Researcher: The target is bacterial ferrous iron transport protein A: MDKKSAQNIEKPDTGSKSPESLKPLSDLPRESRAIVRYLRGGRGFSARLASMGVTPGVEVTVLQNFGRGPMIVTVRDTRIALGRGEAHKVLVEAL

The starting binder is this nanobody: QVQLQESGGGLVQAGGSLRLSCAASGQTGDVKIIGWFRQAPGKEREFVALILLAWDYGYYADSVQGRFTISRDNAETTVYLQMNSLKPEDTAVYYCAAALGLILDDPKAYDYWGQGTQVTVSS

The predicted pose of the binder on its target:
């Protein structure tokens, strides 16, 4: 009954997530391709991203991500800028 | 409710330089991008350069990368386009434009436009 035993209550980590785990778009380096899976924000955030073409199922390509400043991506031949906080809320599956 | 006024156009020989200015006035608080587009006779308007105001970050068309520099005077709402190593194919009317969103190089995404300034580069 130690600290590990609380985690040993044997609730499986949803192991089906490991080969397909999602990551924030903000973590992807230049030239990465990914598929948008979730937008982690309210309806206003999702609507704004959708107006720029960022919706679930859409492929994005990272044009610029130096870890500072805006993140620049291509979505359906449209180039957009995202703040890093916004890009963090876009969960993607890397290709 | 944003007015844009370009200035600084003119005639210059190939290899020369010009500096364009875009003065923005009115309700500029919601503007996220100020950019430059150009249109040569018989051609579609094309993206040249823009500045993302929140980050003071310049973004350029491939055809001008390394020759043109966009900047901003933070004391005033004026954006500058320094154009070096000019070529005859840079000849066009240059338009300043402002966007309330963050779509970068699509002219349809720009909400306000200046009247344009002619740049002519002779050989």
């Amino acid at each position: 009954m130690d600290k590990k035993s609380a985690q040993n209550i044997e609730k499986p980590d949803t192991g089906s997530k490991s080969p397909e785990s999602l990551k924030p778009l903000s973590d992807l380096p230049r030239e990465s391709r990914a598929i948008v899976r979730y937008l982690r924000g309210g309806r206003g955030f999702s609507a704004r991203l959708a107006s720029m073409g960022v919706t679930p199922g859409v492929e994005v390509t990272v044009l610029q991500n130096f870890g500072r400043g805006p993140m620049i991506v291509t979505v359906r031949d449209t180039r957009i800028a995202l703040g890093r906080g916004e890009a963090h809320k876009v969960l993607v599956e890397a290709l | 409710q944003v007015q844009l006024q370009e200035s600084g156009g003119g005639l210059v020989q190939a290899g020369g330089s010009l500096r364009l200015s875009c003065a923005a006035s009115g309700q500029t608080g919601d503007v996220k991008i100020i950019g430059w587009f150009r249109q040569a006779p018989g051609k579609e308007r094309e993206f040249v350069a823009l500045i993302l105001l929140a980050w003071d970050y310049g973004y350029y068309a491939d055809s001008v990368q390394g020759r043109f520099t966009i900047s901003r005077d933070n004391a005033e709402t004026t954006v500058y386009l320094q154009m070096n190593s000019l070529k005859p194919e840079d000849t066009a009317v240059y338009y300043c434009a402002a966007a309330l969103g963050l779509i970068l190089d699509d002219p349809k995404a720009y909400d306000y436009w200046g009247q344009g300034t002619q740049v002519t580069v002779s050989s």

Where do they meet?

Modeller: Mainly along target strand residues T78 to A81, with nearby M52, G69, P70, I72 and G83. The binder's CDR3 pairs backbone to backbone with that strand, while CDR2 covers the patch around target P70. Numbering is sequential along each chain, without an antibody scheme. All structures and binding outcomes here are computed predictions, not measurements.

Researcher: How does a candidate with binder substitutions Y57->P and L102->D look for binding?

Modeller: Poor; predicted binding deteriorates sharply. In CDR2, Y57 rests on target P70 and I72. In CDR3, L102 packs against target A81 and shares a backbone hydrogen bond with it. The variant has no reliable pose, perhaps because proline removes the ring and aspartate puts charge against a nonpolar residue.

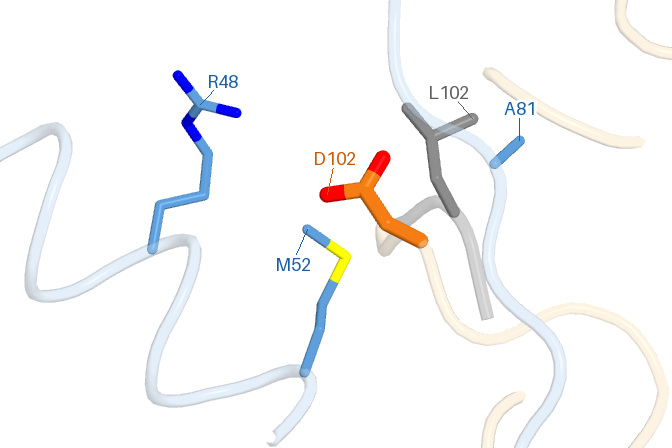
L102->D overlaid on the earlier pose, with the old side chain gray, the new one orange and target R48, M52 and A81 blue. Each close-up shows one of several predicted models, with close polar atoms joined by dashes; the discussion ignores those that don't recur across predictions.

Researcher: Would L104->F with D105->L disrupt binding?

Modeller: Yes, severe disruption is predicted. L104 nestles against target I72, R79 and I80 and hydrogen-bonds to the R79 backbone, while D105 forms a salt bridge with R79. Leucine cannot replace that charge, and phenylalanine may fit poorly. No convincing complex emerges.

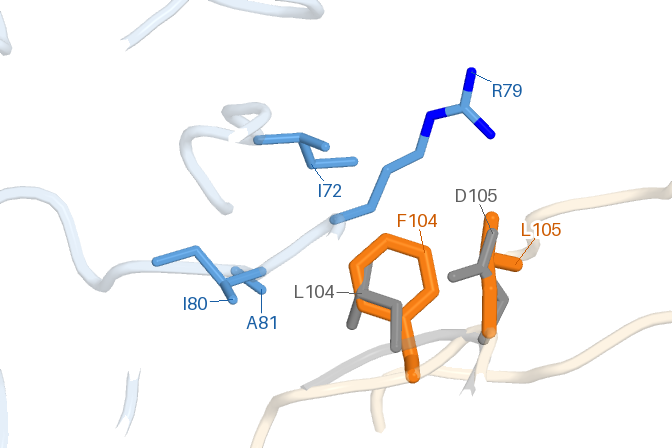
L104->F and D105->L beside target I72, R79, I80 and A81.

Researcher: Is the L102->R, L104->F variant predicted to bind more strongly?

Modeller: No, it appears to bind far more weakly, with no settled pose. Both leucines make backbone bonds to the target strand, and bulkier side chains could disturb that pairing.

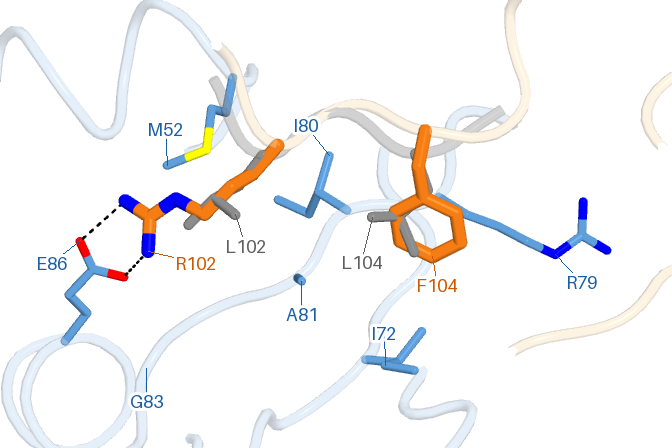
L102->R and L104->F near target M52, I72, R79 and A81.

Researcher: What would you expect from G58->P with G101->N?

Modeller: Expect stronger binding, probably. Neither position touches the target consistently, before or after, so direct contacts don't explain it. Replacing flexible glycines may steady CDR2 and CDR3. This candidate becomes the running best, in which Y57 hydrogen-bonds to target Q64 and D105 touches R79 without the salt bridge.

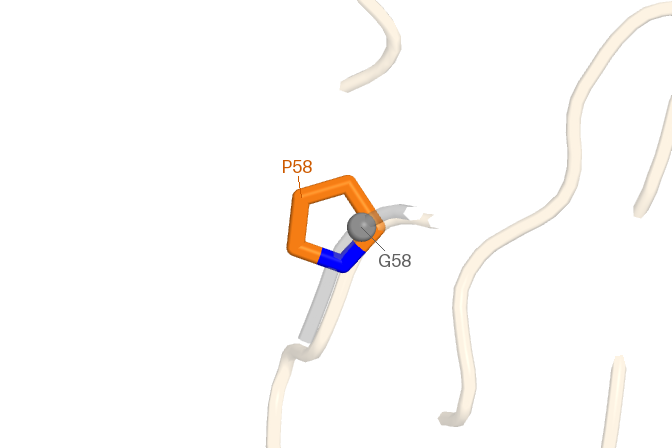
G58->P, with no target residue close enough to draw.

Researcher: How do Y57->D and Y59->S look on that background?

Modeller: Poor; modelled binding falls steeply and the pose becomes uncertain. Y57 contacts target Q64 and P70, while Y59 lies on I72 and hydrogen-bonds to R79. Two short polar side chains probably leave too much of this surface uncovered.

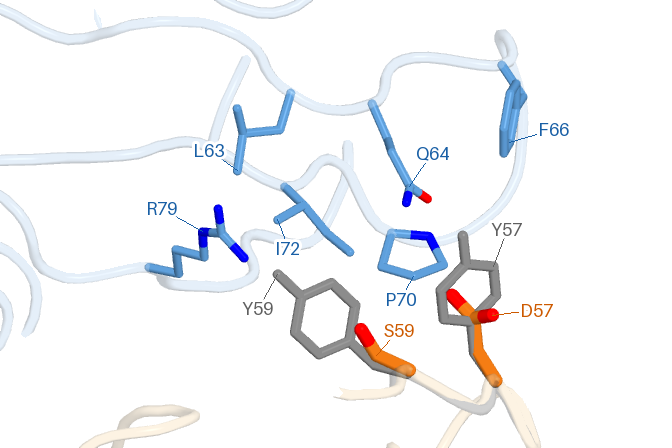
Y57->D and Y59->S overlaid on the earlier pose, near target Q64, P70, I72 and R79.

Researcher: Would L104->Y with D105->N disrupt binding?

Modeller: Yes, badly, according to the prediction, which finds no dependable pose. Tyrosine brings a large ring and a hydroxyl to leucine's place by target I72 and I80, and asparagine removes the negative charge beside R79. Either could contribute.

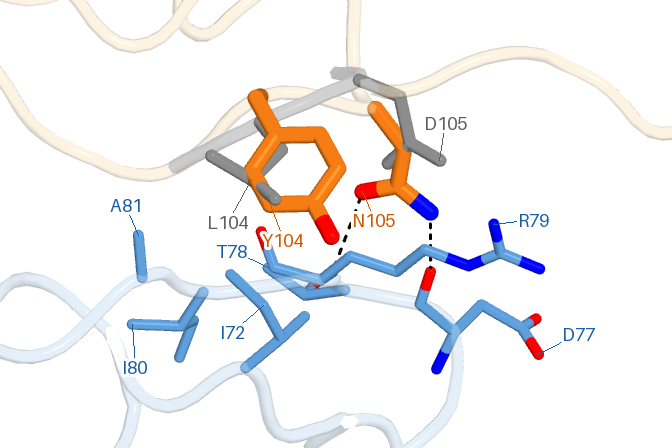
L104->Y and D105->N beside target I72, R79 and I80.

Researcher: Should the L52->P, L104->F variant bind more strongly?

Modeller: No, predicted binding is much weaker, with no clear placement. Binder L52, in CDR2, packs against target P70 and A81. Proline may distort the backbone there, just as the leucine facing target I72 and I80 gives way to a ring.

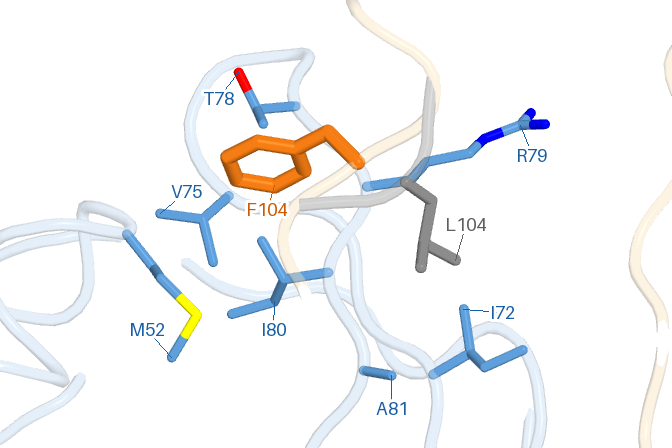
L104->F overlaid on the earlier pose, near target I72, R79 and I80.

Researcher: What would you expect from L102->F with L104->K?

Modeller: Expect far weaker binding, likely. The model no longer docks the binder convincingly. Lysine would bring positive charge among the target's isoleucines and next to R79, while phenylalanine adds bulk where L102 meets A81.

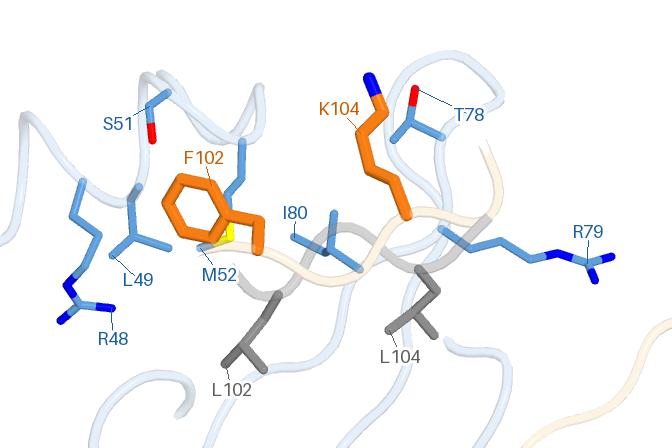
L102->F and L104->K overlaid on the earlier pose, near target M52, R79 and I80.

Researcher: How do Y59->W and D105->E look?

Modeller: Promising: predicted binding improves. W59 gives up tyrosine's hydrogen bond to target R79 but spreads across L63 as well as I72. E105 makes the salt bridge to R79 that the running best lacks, plausibly through its longer reach. The credit can't be divided, and both carry forward into the new running best.

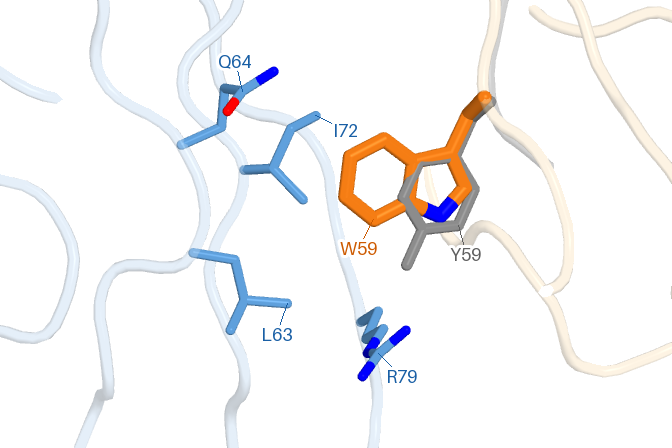
Y59->W beside target L63, Q64, I72 and R79.

Researcher: Would L52->I with L104->F disrupt binding?

Modeller: Yes, predicted binding suffers greatly. I52 keeps target P70 but loses A81. F104 retains leucine's contacts and backbone bond and adds A81, while W59 gains contact with R79. These contacts don't readily explain so large a drop; touching more residues need not mean fitting better.

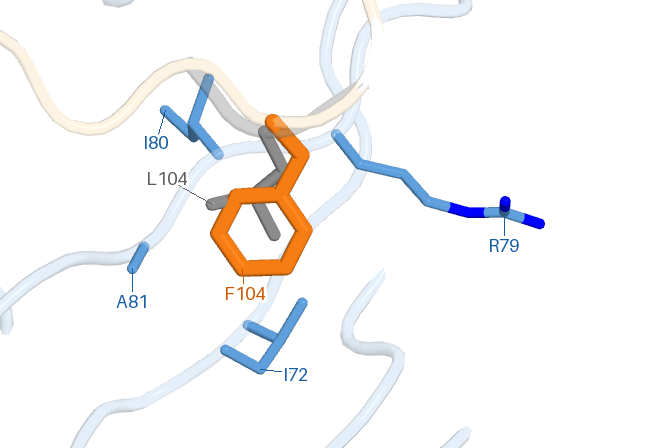
L104->F beside target I72, R79, I80 and A81.

Researcher: Is the L102->M, L104->W variant predicted to bind more strongly?

Modeller: No, it appears far weaker and has no trustworthy pose. Both replacements are hydrophobic, so greasiness alone seems insufficient. The leucines' shapes may matter against target A81, I72 and I80.

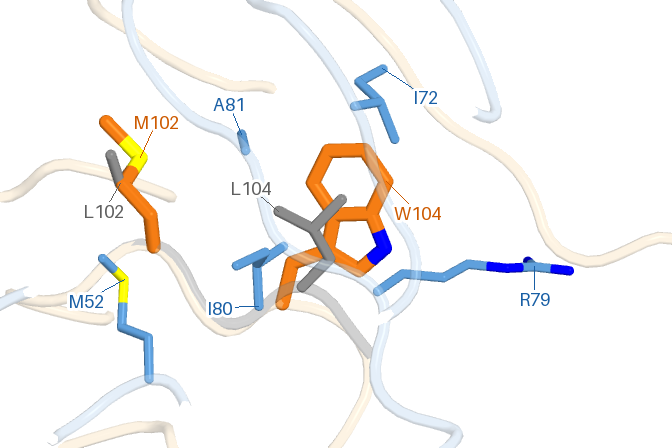
L102->M and L104->W near target M52, I72, I80 and A81.

Researcher: What would you expect from Y57->K with L102->H?

Modeller: Expect much weaker binding, probably. The binder shifts on the target. H102 preserves the packing and backbone bond with target A81, but K57 leaves P70 and only grazes Q64 and F66. Losing cover over P70 may matter, though histidine could share the blame.

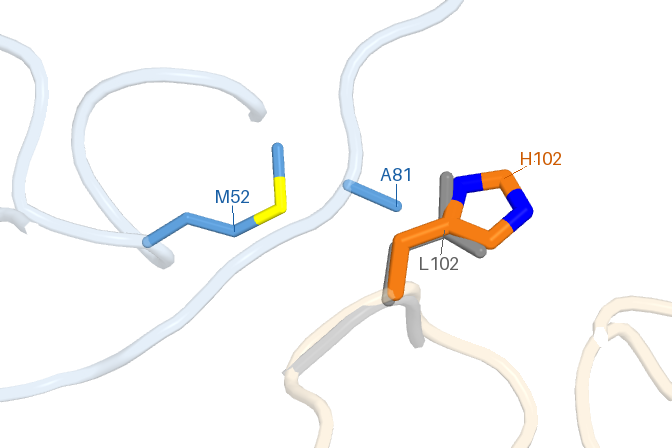
L102->H beside target M52 and A81.

Researcher: How do L52->F and Y57->R look?

Modeller: Poor; predicted binding deteriorates. F52 keeps target P70 and A81 and adds I72. R57, however, loses tyrosine's contact with P70 and approaches target R68, so repulsion between positive charges may outweigh any added packing.

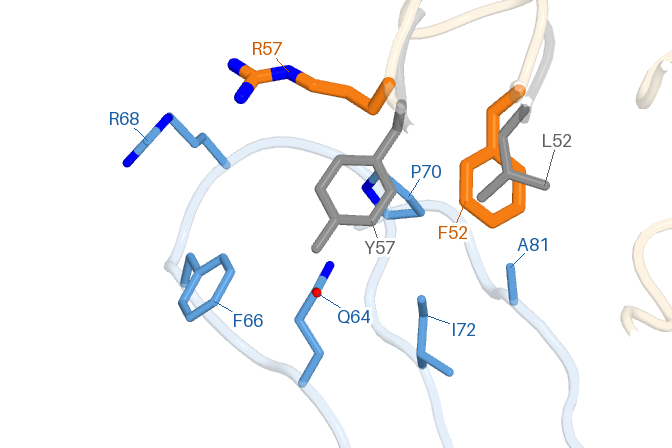
L52->F and Y57->R near target R68, P70, I72 and A81.

Researcher: Would Y57->F with L104->N disrupt binding?

Modeller: Yes, heavily, in the model, and the pose is unresolved. Phenylalanine keeps a ring that could cover target P70, so I suspect asparagine more: it is near leucine's size, but too polar to suit I72 and I80.

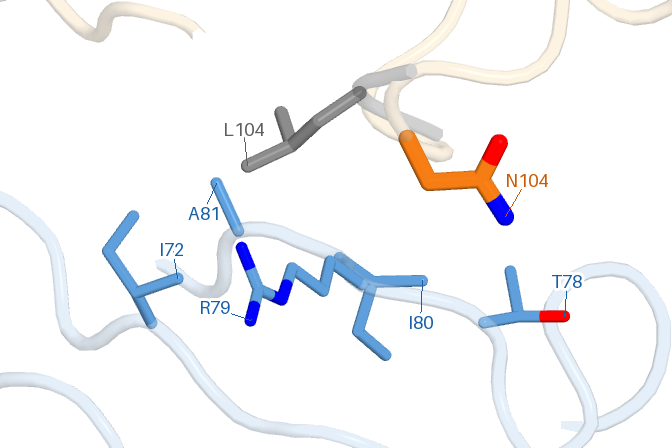
L104->N overlaid on the earlier pose, near target I72, R79 and I80.

Researcher: Is the A54->R, Y57->N variant predicted to bind more strongly?

Modeller: Yes, it appears to. Position 54, in CDR2, makes no lasting target contact either way. Y57 in the running best only packs on target P70, whereas N57 keeps that contact and hydrogen-bonds to Q64. The neutral amide plausibly helps, though an indirect effect of R54 is possible. This candidate becomes the running best.

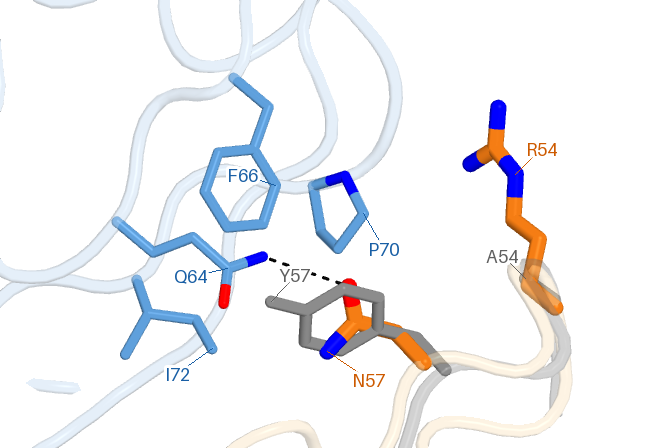
A54->R and Y57->N, with target Q64, F66, P70 and I72.

Researcher: What would you expect from L104->P with E105->M?

Modeller: Expect far weaker binding, likely, with no credible pose. Proline lacks the backbone NH used in strand pairing, which may undo the link to target R79, and methionine cannot form glutamate's salt bridge.

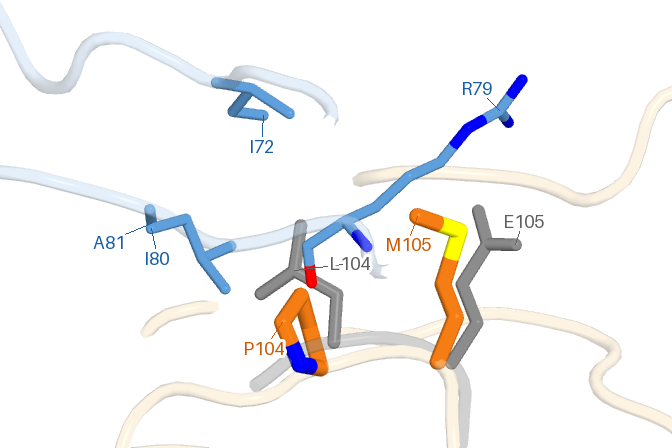
L104->P and E105->M overlaid on the earlier pose, near target I72, R79 and I80.

Researcher: How do L52->V and L104->D look?

Modeller: Poor; computed binding drops sharply and no firm pose remains. Valine may be too short to span target P70 and A81. Aspartate could attract R79, but would put charge against I72 and I80, where leucine packs.

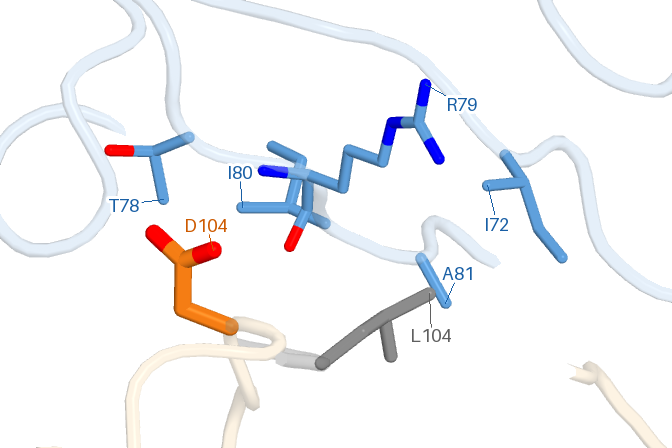
L104->D overlaid on the earlier pose, near target I72, R79 and I80.

Researcher: Would W55->F with E105->L disrupt binding?

Modeller: Yes, a large loss is predicted, without a well-defined pose. W55, in CDR2, lies over target G69, P70 and G83, where the glycines let a broad ring approach the backbone. Phenylalanine probably covers less, and leucine forfeits the salt bridge to R79.

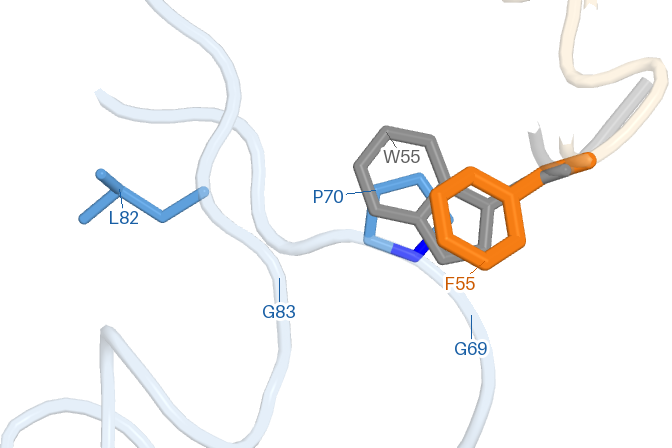
W55->F overlaid on the earlier pose, near target G69, P70 and G83.

Researcher: Should the N57->Q, E105->N variant bind more strongly?

Modeller: No, predicted binding is weaker. Q57 preserves the contacts with target Q64 and P70. N105 still touches R79 but has no salt bridge, which makes the lost charge the likelier cause.

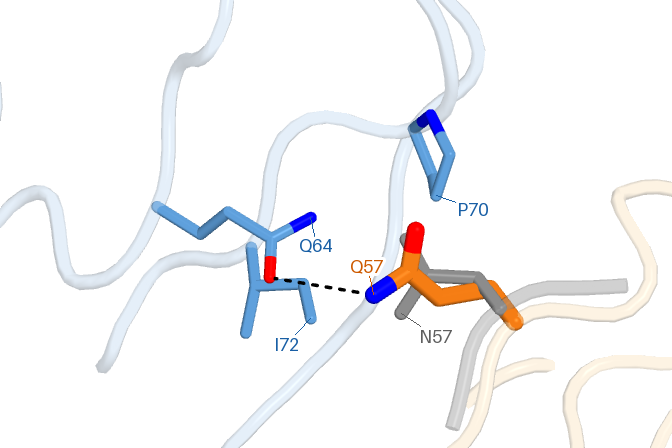
N57->Q beside target Q64, P70 and I72.

Researcher: Which design comes out best overall?

Modeller: The one carrying A54->R, Y57->N, G58->P, Y59->W, G101->N and D105->E. Its modelled interface is confident, and it is predicted to bind far better than the start. Its sequence is: QVQLQESGGGLVQAGGSLRLSCAASGQTGDVKIIGWFRQAPGKEREFVALILLRWDNPWYADSVQGRFTISRDNAETTVYLQMNSLKPEDTAVYYCAAALNLILEDPKAYDYWGQGTQVTVSS

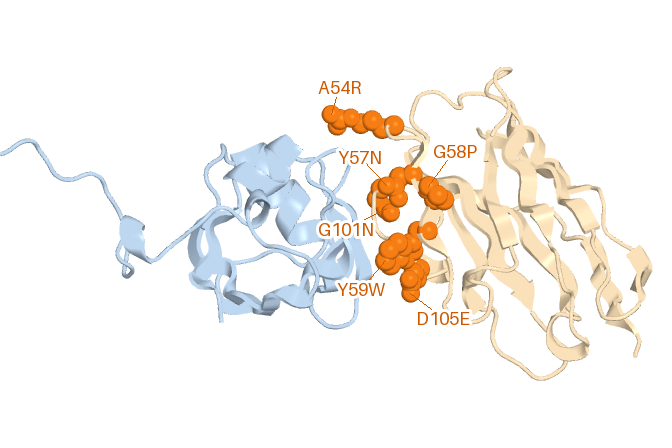
The whole final complex, with the target pale blue, the binder pale orange and side chains that differ from the start as orange spheres.

Researcher: So what does this target want from a binder?

Modeller: The predictions favor a CDR3 that pairs with the target strand, with leucines at 102 and 104 making backbone bonds to target A81 and R79. Binder I103 sits between them on target M52, and glutamate at 105 pairs with R79's charge. In CDR2 they favor leucine at 52 against target P70 and A81, tryptophan at 55 over G69, P70 and G83, a neutral amide at 57 reaching Q64, and tryptophan at 59 on L63 and I72. Binder R54, P58 and N101 accompany the gains without steady target contacts.

They argue against positive charge at 57, removing the acid at 105, and replacing L102 or L104. Every candidate that changes either leucine is predicted to bind far worse, whether the replacement is aromatic, polar or charged. Substitutions always come in pairs here, so each preference for a single position remains an inference.